Nanobody swaps against a TraR/DksA family regulator

The target is a TraR/DksA family transcriptional regulator from Myxococcota, or possibly one domain of it.

Target sequence: MADKKNTTEASEDLDAFEYEEEAELTREDISRLREKLHAERESVKARIERHMAEAMADTDNLPDEMDIATRQSEQAYILRLADKEKKLLREIDHALGKFERGSYGVCEGTGDPIGLKRLELRPWTRYSIEYKEQLEREKGRHR

The site is mostly helical, with target Arg122 and Trp124 in loops, and it mixes charged side chains with aromatic and aliphatic ones.

The binder is a 113-residue nanobody that starts as: QVQLVESGGGLVQPGRSLRLSCAASGYSLADDFGAWYRQAPGKQRELVASIDDDGDTYYADSVKGRFTISRDNGKNTVYLQMNSLKPEDTAVYYCNVFLADYWGQGTQVTVSS

Co-folded model of the target and the binder:
């Protein structure tokens, strides 16, 4: 009797099939993009830490008010960069959560696939390019 | 695949204006930060201006008040309007998308009498 079915594995295969079909991503694509996102996460964290350290660095000999104002402007710019990098980090964490929920690669606006080419360039993206373009066109139509 | 194509560079006299364009194909600029960098010979590449996905802008102090970054999401294009050009603005100007970290090939701007 060689017909003992792997019912549990078949159920997991069905779930994997449905996920891959909804996102139109292979299992290998999903694994590779997840690794890419983890690597990007660590890179962004390191950039934030470096920018924060640069912004906090003391300069001992700034005897002139013009030098102080220039330093404060530079510090404000560096902190603005760090804020944008922190926003990116939140987007990366959101995308990593989608792997846990089985929704990675699915447009949050339409439920359609985002597309592999877009995800390889911007793996944290939430929306398909078509959805983003539709939103921009709809704004233009409200004249 | 993804291309960022800069245009609008050239040779101009001091005090004149140029408008740089960065047209993207295969990638939506609306989802990212558009940025212009420049690199003069023998110098490090420096950020000139950026515009984020919320429309917030940043300018280097050396160009503030003279340069304006903008974008047209319908044309998938980022612009840099450069007014009151000075010889020290001479550089290769590069378009960048910040979050995805992709770069154009650059366009030369030369300000000289």
């Amino acid at each position: 009797m060689a017909d003992k079915k792997n019912t549990t594995e078949a159920s997991e295969d069905l779930d994997a099939f449905e996920y891959e079909e909804e996102a139109e991503l292979t299992r290998e694509d999903i694994s590779r993009l997840r690794e890419k996102l983890h690597a990007e996460r660590e890179s962004v964290k390191a950039r934030i830490e470096r920018h924060m350290a640069e912004a906090m660095a003391d300069t001992d000999n700034l005897p002139d008010e013009m030098d102080i104002a220039t330093r404060q402007s530079e510090q404000a710019y560096i902190l603005r960069l760090a804020d944008k990098e922190k926003k990116l980090l939140r987007e990366i964490d959101h995308a990593l959560g989608k792997f846990e929920r089985g929704s990675y690669g699915v447009c949050e606006g339409t439920g359609d696939p985002i597309g592999l080419k877009r995800l390889e360039l911007r793996p944290w993206t939430r929306y398909s390019i078509e959805y983003k373009e539709q939103l921009e066109r709809e704004k233009g139509r409200h004249r | 695949q993804v291309q960022l194509v800069e245009s609008g560079g050239g040779l101009v006299q001091p005090g004149r204006s140029l408008r740089l364009s960065c047209a993207a194909s295969g990638y939506s600029l609306a989802d990212d930060f558009g940025a212009w960098y420049r690199q003069a010979p023998g110098k490090q590449r420096e950020l000139v201006a950026s515009i984020d996905d919320d429309g917030d802008t940043y300018y280097a102090d050396s160009v503030k008040g003279r340069f304006t970054i903008s974008r047209d999401n319908g044309k998938n294009t980022v612009y840099l309007q450069m007014n009151s050009l000075k010889p020290e603005d001479t550089a290769v100007y590069y378009c960048n998308v910040f979050l995805a970290d992709y770069w154009g090939q650059g366009t030369q701007v030369t300000v000289s009498s």

Every structure here is a computed model of the complex, and every outcome is a prediction rather than a measurement. Numbering runs sequentially along each chain, without an antibody numbering scheme. All swaps are in the binder, whose binding loops are CDR1, CDR2 and CDR3. Each candidate is made from and compared with the baseline, the best design so far.

1. Q: Would you expect glutamine in place of Tyr58, in CDR2, to destabilise the complex?

A: Yes, the complex is predicted to be less stable. An aromatic ring gives way to a flexible amide, but neither this candidate nor the starting design has a reliable placement on the target, so contacts cannot explain the loss.

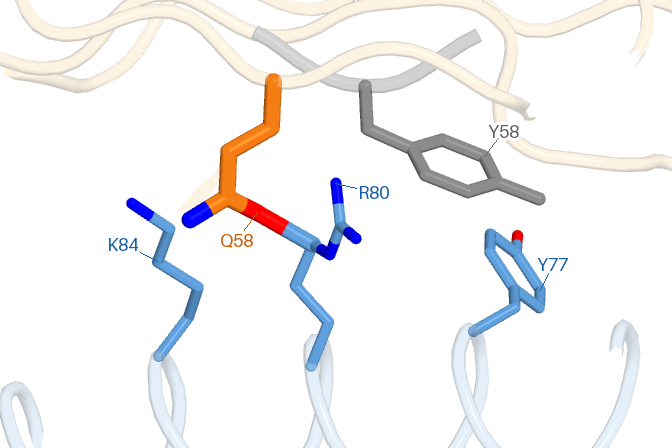
Glutamine in place of Tyr58, with the old side chain gray, the new one orange and target Tyr77, Arg80 and Lys84 blue. In every panel, a dashed line is a polar contact in that particular model; the discussion ignores those that don't recur across predictions.

2. Q: Is valine in place of Leu99, in CDR3, beneficial, detrimental or neutral?

A: Detrimental, by prediction. Valine is still hydrophobic but is shorter and branches closer to the backbone. Reach or shape may matter here, though no dependable pose confirms it.

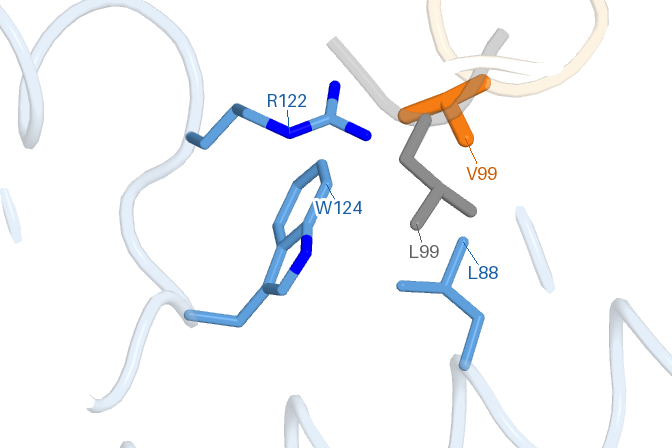
Valine in place of Leu99, with target Leu88, Arg122 and Trp124.

3. Q: What's the binding outcome of alanine in place of Phe33, tryptophan in place of Tyr58 and isoleucine in place of Phe98?

A: A predicted reduction. CDR1 and CDR3 each lose a ring, while the one in CDR2 grows. The binder's position stays uncertain, and no single swap can be blamed.

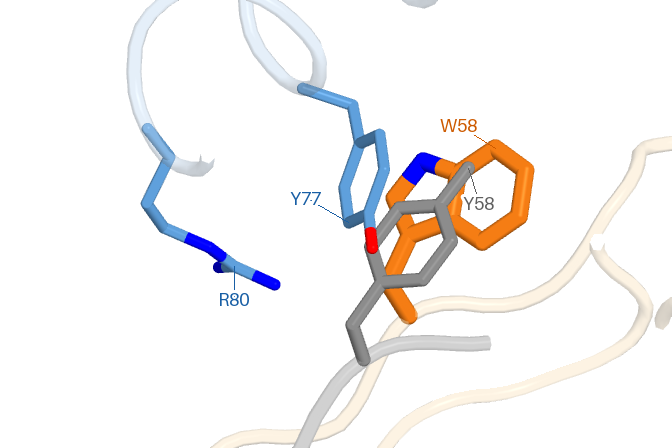
Tryptophan in place of Tyr58, with target Tyr77 and Arg80.

4. Q: Would arginine in place of Asp32, histidine in place of Tyr58 and lysine in place of Ala100 improve on the baseline?

A: No, the models point to a setback. CDR1 and CDR3 become more positive and CDR2 gets a smaller, more polar ring, with no settled interface to show which change matters.

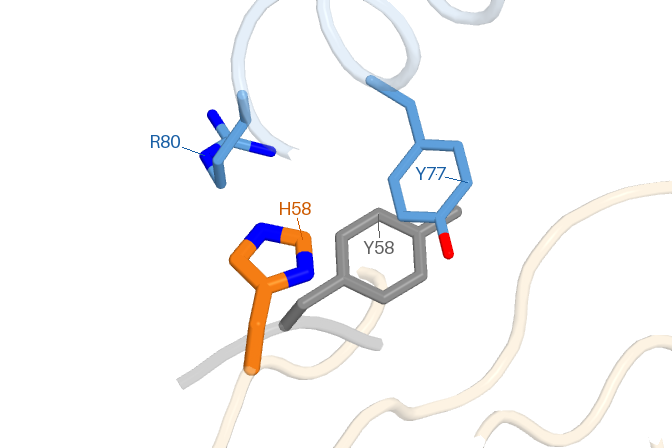
Histidine in place of Tyr58, with target Tyr77 and Arg80.

5. Q: Would you expect leucine in place of Phe98, in CDR3, to destabilise the complex?

A: Yes, predicted stability falls. Leucine keeps the hydrophobic character but lacks the broad, flat ring. That suggests hydrophobicity alone is not enough here, although the docking remains unresolved.

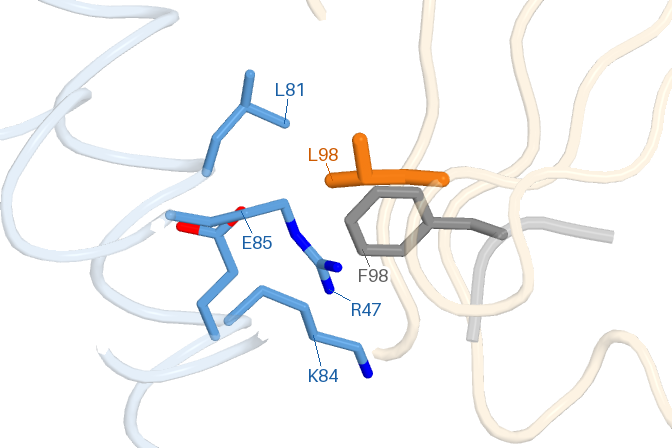
Leucine in place of Phe98, with target Arg47, Leu81, Lys84 and Glu85.

6. Q: Which label fits phenylalanine in place of Leu99: beneficial, detrimental or neutral?

A: Neutral, by prediction, so leucine stays. This CDR3 position appears to tolerate a larger hydrophobic side chain better than the smaller valine, but the extra bulk does not settle the binder into place.

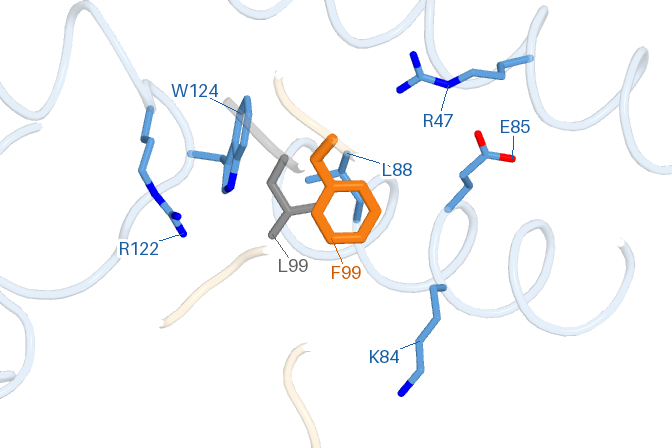
Phenylalanine in place of Leu99, with target Arg47, Lys84, Glu85, Leu88, Arg122 and Trp124.

7. Q: What's the binding outcome of tyrosine in place of Phe33, asparagine in place of Asp53 and phenylalanine in place of Tyr58?

A: A computed reduction. CDR1 gains a hydroxyl, while CDR2 loses a hydroxyl and a negative charge. Shapes change little, and there are no trustworthy contacts to account for the result.

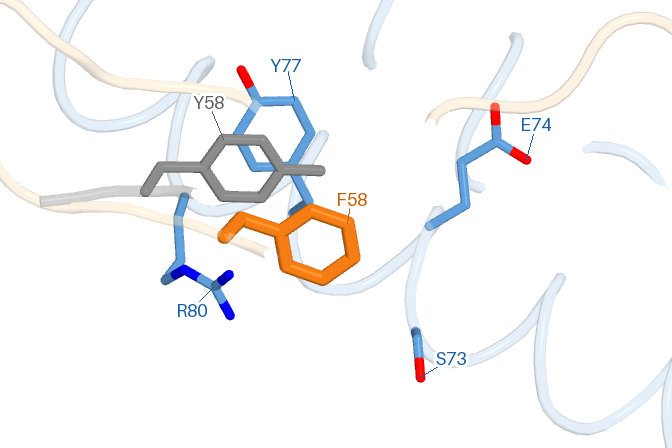
Phenylalanine in place of Tyr58, with target Ser73, Glu74, Tyr77 and Arg80.

8. Q: Would tyrosine in place of Thr57, histidine in place of Tyr58 and isoleucine in place of Leu99 make a better binder?

A: No, a setback is predicted. The swaps alter neighbouring CDR2 side chains and move a branch point in CDR3. Their effects cannot be separated, and the pose is still unclear.

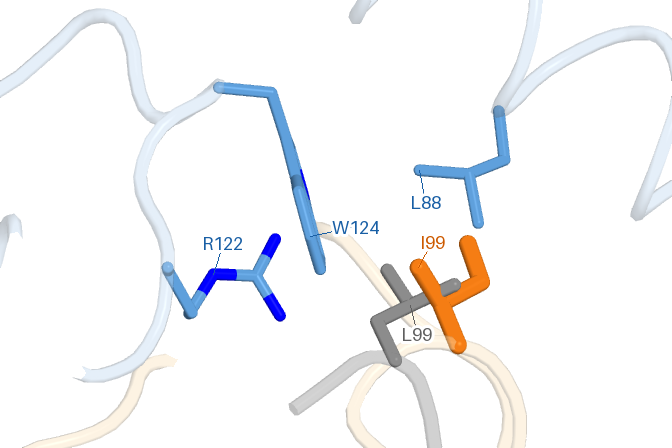
Isoleucine in place of Leu99, with target Leu88, Arg122 and Trp124.

9. Q: Would you expect asparagine in place of Phe98 to destabilise the complex?

A: Yes, the modelled complex is less stable. No firm pose emerges, but both a small polar residue and leucine now fall short at this CDR3 position, suggesting that the ring's size or shape is useful.

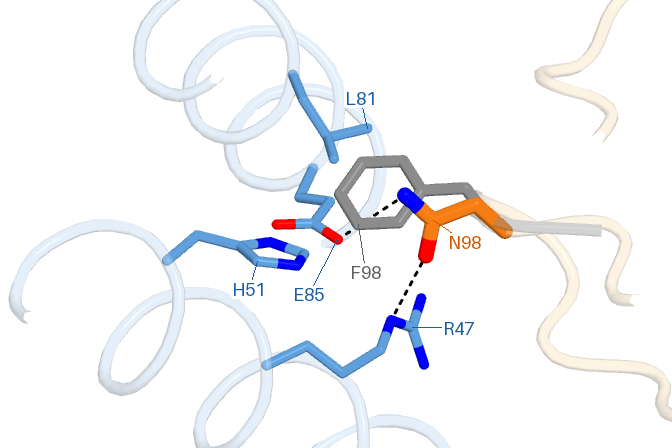
Asparagine in place of Phe98, with the old binder laid onto the new pose beside target Arg47, His51, Leu81 and Glu85.

10. Q: Is proline in place of Ala100, in CDR3, beneficial, detrimental or neutral?

A: Detrimental, according to the models. Proline restricts the backbone and removes its amide hydrogen, which may disturb the loop. The placement is too uncertain to check this.

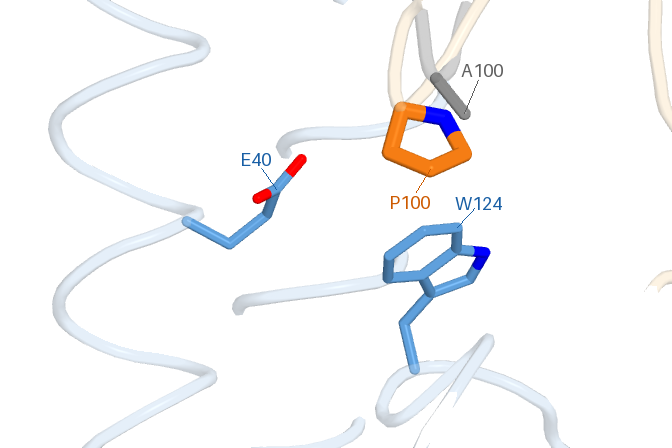
Proline in place of Ala100, with the old binder laid onto the new pose beside target Glu40 and Trp124.

11. Q: What's the binding outcome of threonine in place of Tyr27, asparagine in place of Asp32 and threonine in place of Leu99?

A: A predicted reduction, so the starting design remains the baseline. CDR1 loses a ring and a charge, and CDR3 loses hydrophobic surface. Without a defined interface, the cause stays open.

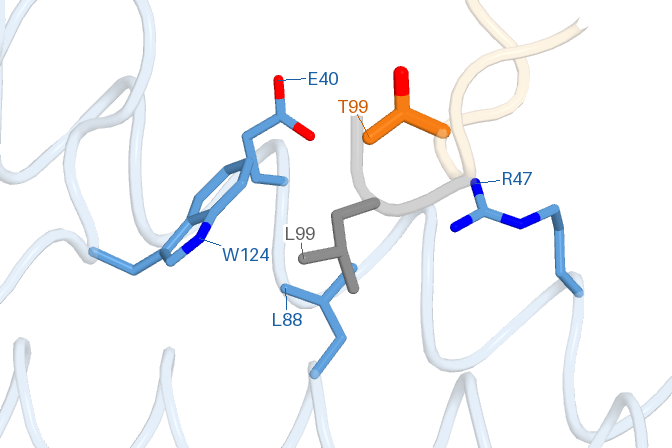
Threonine in place of Leu99, with the old binder laid onto the new pose beside target Glu40, Arg47, Leu88 and Trp124.

12. Q: Would isoleucine in place of Asp56, in CDR2, improve on the baseline?

A: Yes, an improvement is predicted, and this candidate becomes the baseline. The previously unplaced binder now adopts a credible pose, with its Ile56 resting against target Arg80. Aspartate might seem the natural partner for arginine, but arginine also has a hydrocarbon stem, which may suit a nonpolar neighbour.

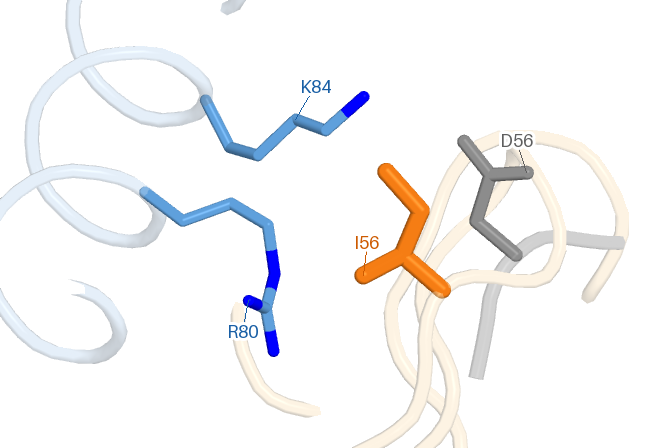
Isoleucine in place of Asp56, with target Arg80 and Lys84.

13. Q: Would you expect glutamate in place of Ser28, with serines in place of Tyr58 and Phe98, to destabilise the complex?

A: Yes, it is predicted to be destabilised. In the baseline, CDR1's Ser28 only grazes target Lys132, while binder Tyr58 lies against target Tyr77 and binder Phe98 against target Leu81 and Glu85. The candidate has no reliable pose. Losing two packing rings is a plausible cause, though no swap is isolated.

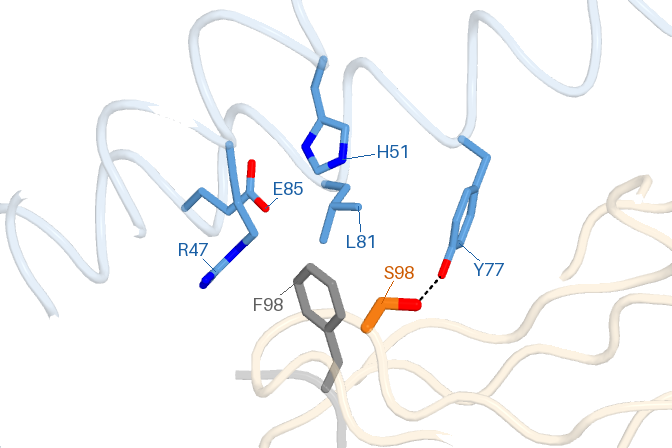
Serine in place of Phe98, with target Arg47, His51, Tyr77, Leu81 and Glu85.

14. Q: Which label fits glutamine in place of Ala100: beneficial, detrimental or neutral?

A: Detrimental, by prediction. The CDR3 alanine just brushes target Trp124, and with the longer, polar glutamine the binder's placement becomes uncertain. So faint a contact does not explain the loss.

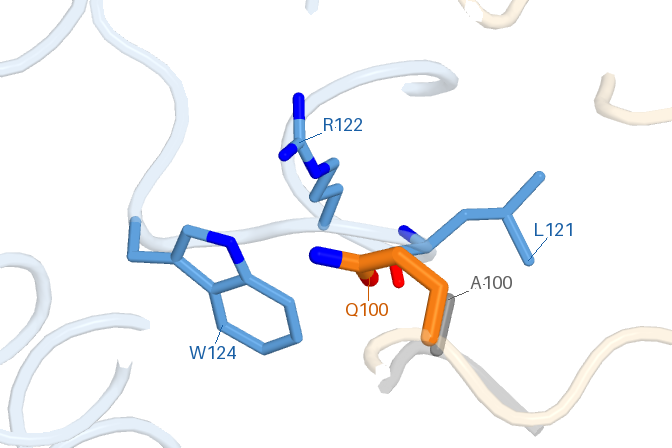
Glutamine in place of Ala100, with the candidate laid onto the earlier pose beside target Leu121, Arg122 and Trp124.

15. Q: What's the binding outcome of tyrosine in place of Asp53, in CDR2?

A: A large predicted reduction. Binder Asp53 forms a salt bridge with target Lys84, which a bulky, neutral tyrosine cannot reproduce, and the candidate no longer docks convincingly. The charge pair probably helps anchor the loop, so aspartate stays.

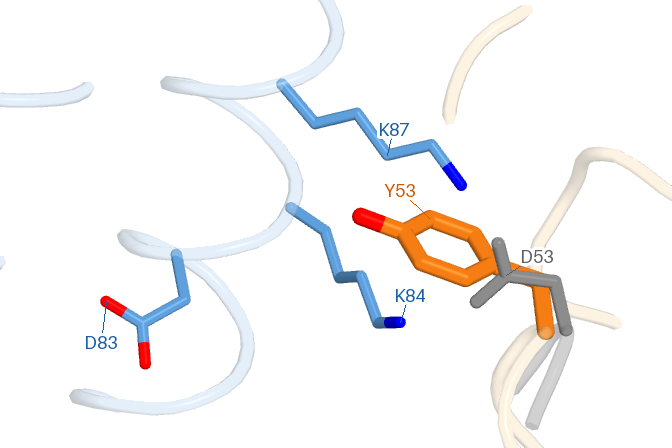
Tyrosine in place of Asp53, with the candidate laid onto the earlier pose beside target Asp83, Lys84 and Lys87.

16. Q: Would valine in place of Phe33, in CDR1, make a better binder than the baseline?

A: Yes, predicted binding improves, and the swap is carried forward. Phenylalanine contacts target Leu81 and Lys84, whereas valine keeps only Leu81. Elsewhere, binder Tyr58 gains contact with target Glu74. The smaller hydrophobic side chain may let the surrounding surfaces fit together better.

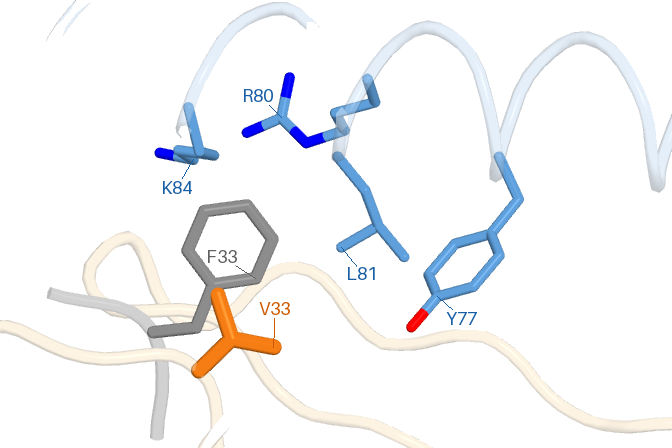
Valine in place of Phe33, with target Tyr77, Arg80, Leu81 and Lys84.

17. Q: Would you expect tryptophan in place of Ser28, serine in place of Ala30 and glutamine in place of Ala100 to destabilise the complex?

A: No, it is predicted to be stabilised, and all three swaps enter the baseline. None of the old residues holds a consistent target contact. In CDR1, Trp28 now spreads its ring against target Lys132 and Glu133, and Ser30 touches and hydrogen-bonds to target Glu136. In CDR3, Gln100 meets target Trp124. The added contacts plausibly explain the gain, but credit belongs to the set, especially as Gln100 alone is unfavorable on an earlier baseline.

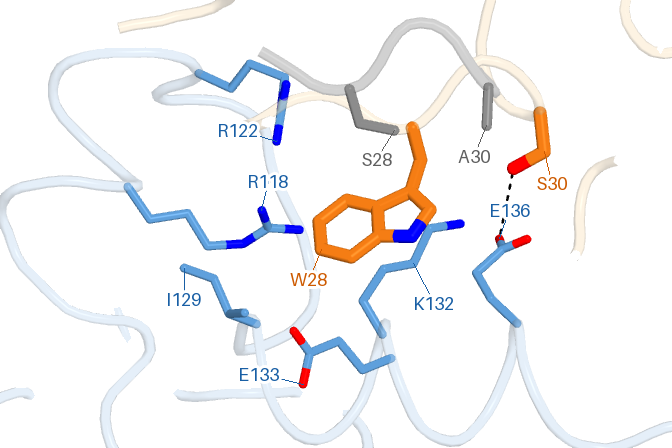
Tryptophan in place of Ser28 and serine in place of Ala30, with target Arg118, Arg122, Ile129, Lys132, Glu133 and Glu136.

18. Q: Are valines in place of Thr57 and Tyr58, together with isoleucine in place of Leu99, beneficial, detrimental or neutral?

A: Strongly detrimental, by prediction, so the baseline stands. In CDR2, position 57 loses its faint touch on target Arg80, and position 58 keeps target Tyr77 but loses Ser73. In CDR3, position 99 retains its backbone hydrogen bond to target Arg47 and its packing against target Lys84 and Leu88, but trades target Glu85 for Trp124. Hydrogen bonds also vanish between binder Ser50 and target Tyr77, and between the backbone of binder Phe98 and target Arg47. Together, the swaps seem to disturb the fit beyond their own positions.

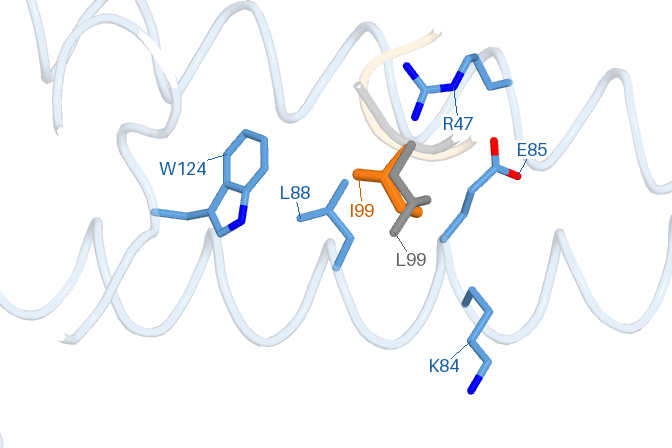
Isoleucine in place of Leu99, with target Arg47, Lys84, Glu85, Leu88 and Trp124.

The best design overall is candidate 17: QVQLVESGGGLVQPGRSLRLSCAASGYWLSDDVGAWYRQAPGKQRELVASIDDDGITYYADSVKGRFTISRDNGKNTVYLQMNSLKPEDTAVYYCNVFLQDYWGQGTQVTVSS

It differs from the start by carrying Trp28, Ser30, Val33, Ile56 and Gln100. Its predicted binding is far better, and its interface is modelled with moderate confidence.

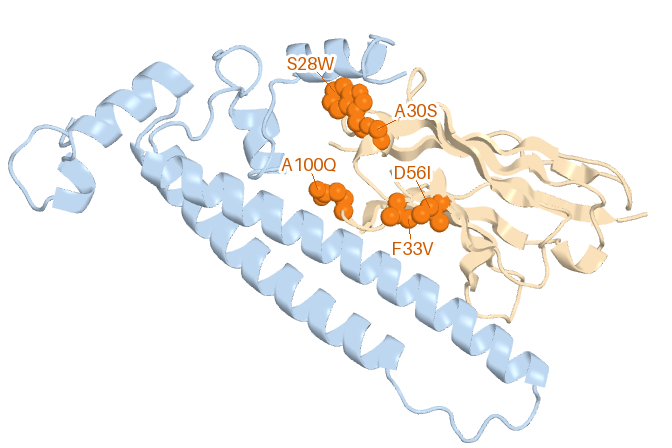
The whole final complex, with the target pale blue, the binder pale orange and the side chains that differ from the start as orange spheres.

In CDR2, the predictions favor negative charge beside nonpolar packing. Binder Asp52, Asp53 and Asp54 all form salt bridges with target Lys84, with Asp52 also reaching target Arg80 and Asp53 target Lys87. Position 56 does better with isoleucine than with another acid. Binder Tyr58 supplies a ring against target Tyr77, joined by binder Leu47 and a hydrogen bond from Ser50.

In CDR3, they favor an aromatic ring at 98, against target His51, Leu81 and Glu85, and leucine at 99, where phenylalanine looks tolerable in the starting design. Both positions make backbone hydrogen bonds to target Arg47. In CDR1, they favor compact valine at 33 against target Leu81, plus broad Trp28 and hydrogen-bonding Ser30, which are supported only as a set with CDR3's Gln100.

The predictions argue against trading binder Asp53 for a bulky neutral residue, removing the rings at 58 or 98, shortening Leu99, or introducing proline or glutamine alone at 100.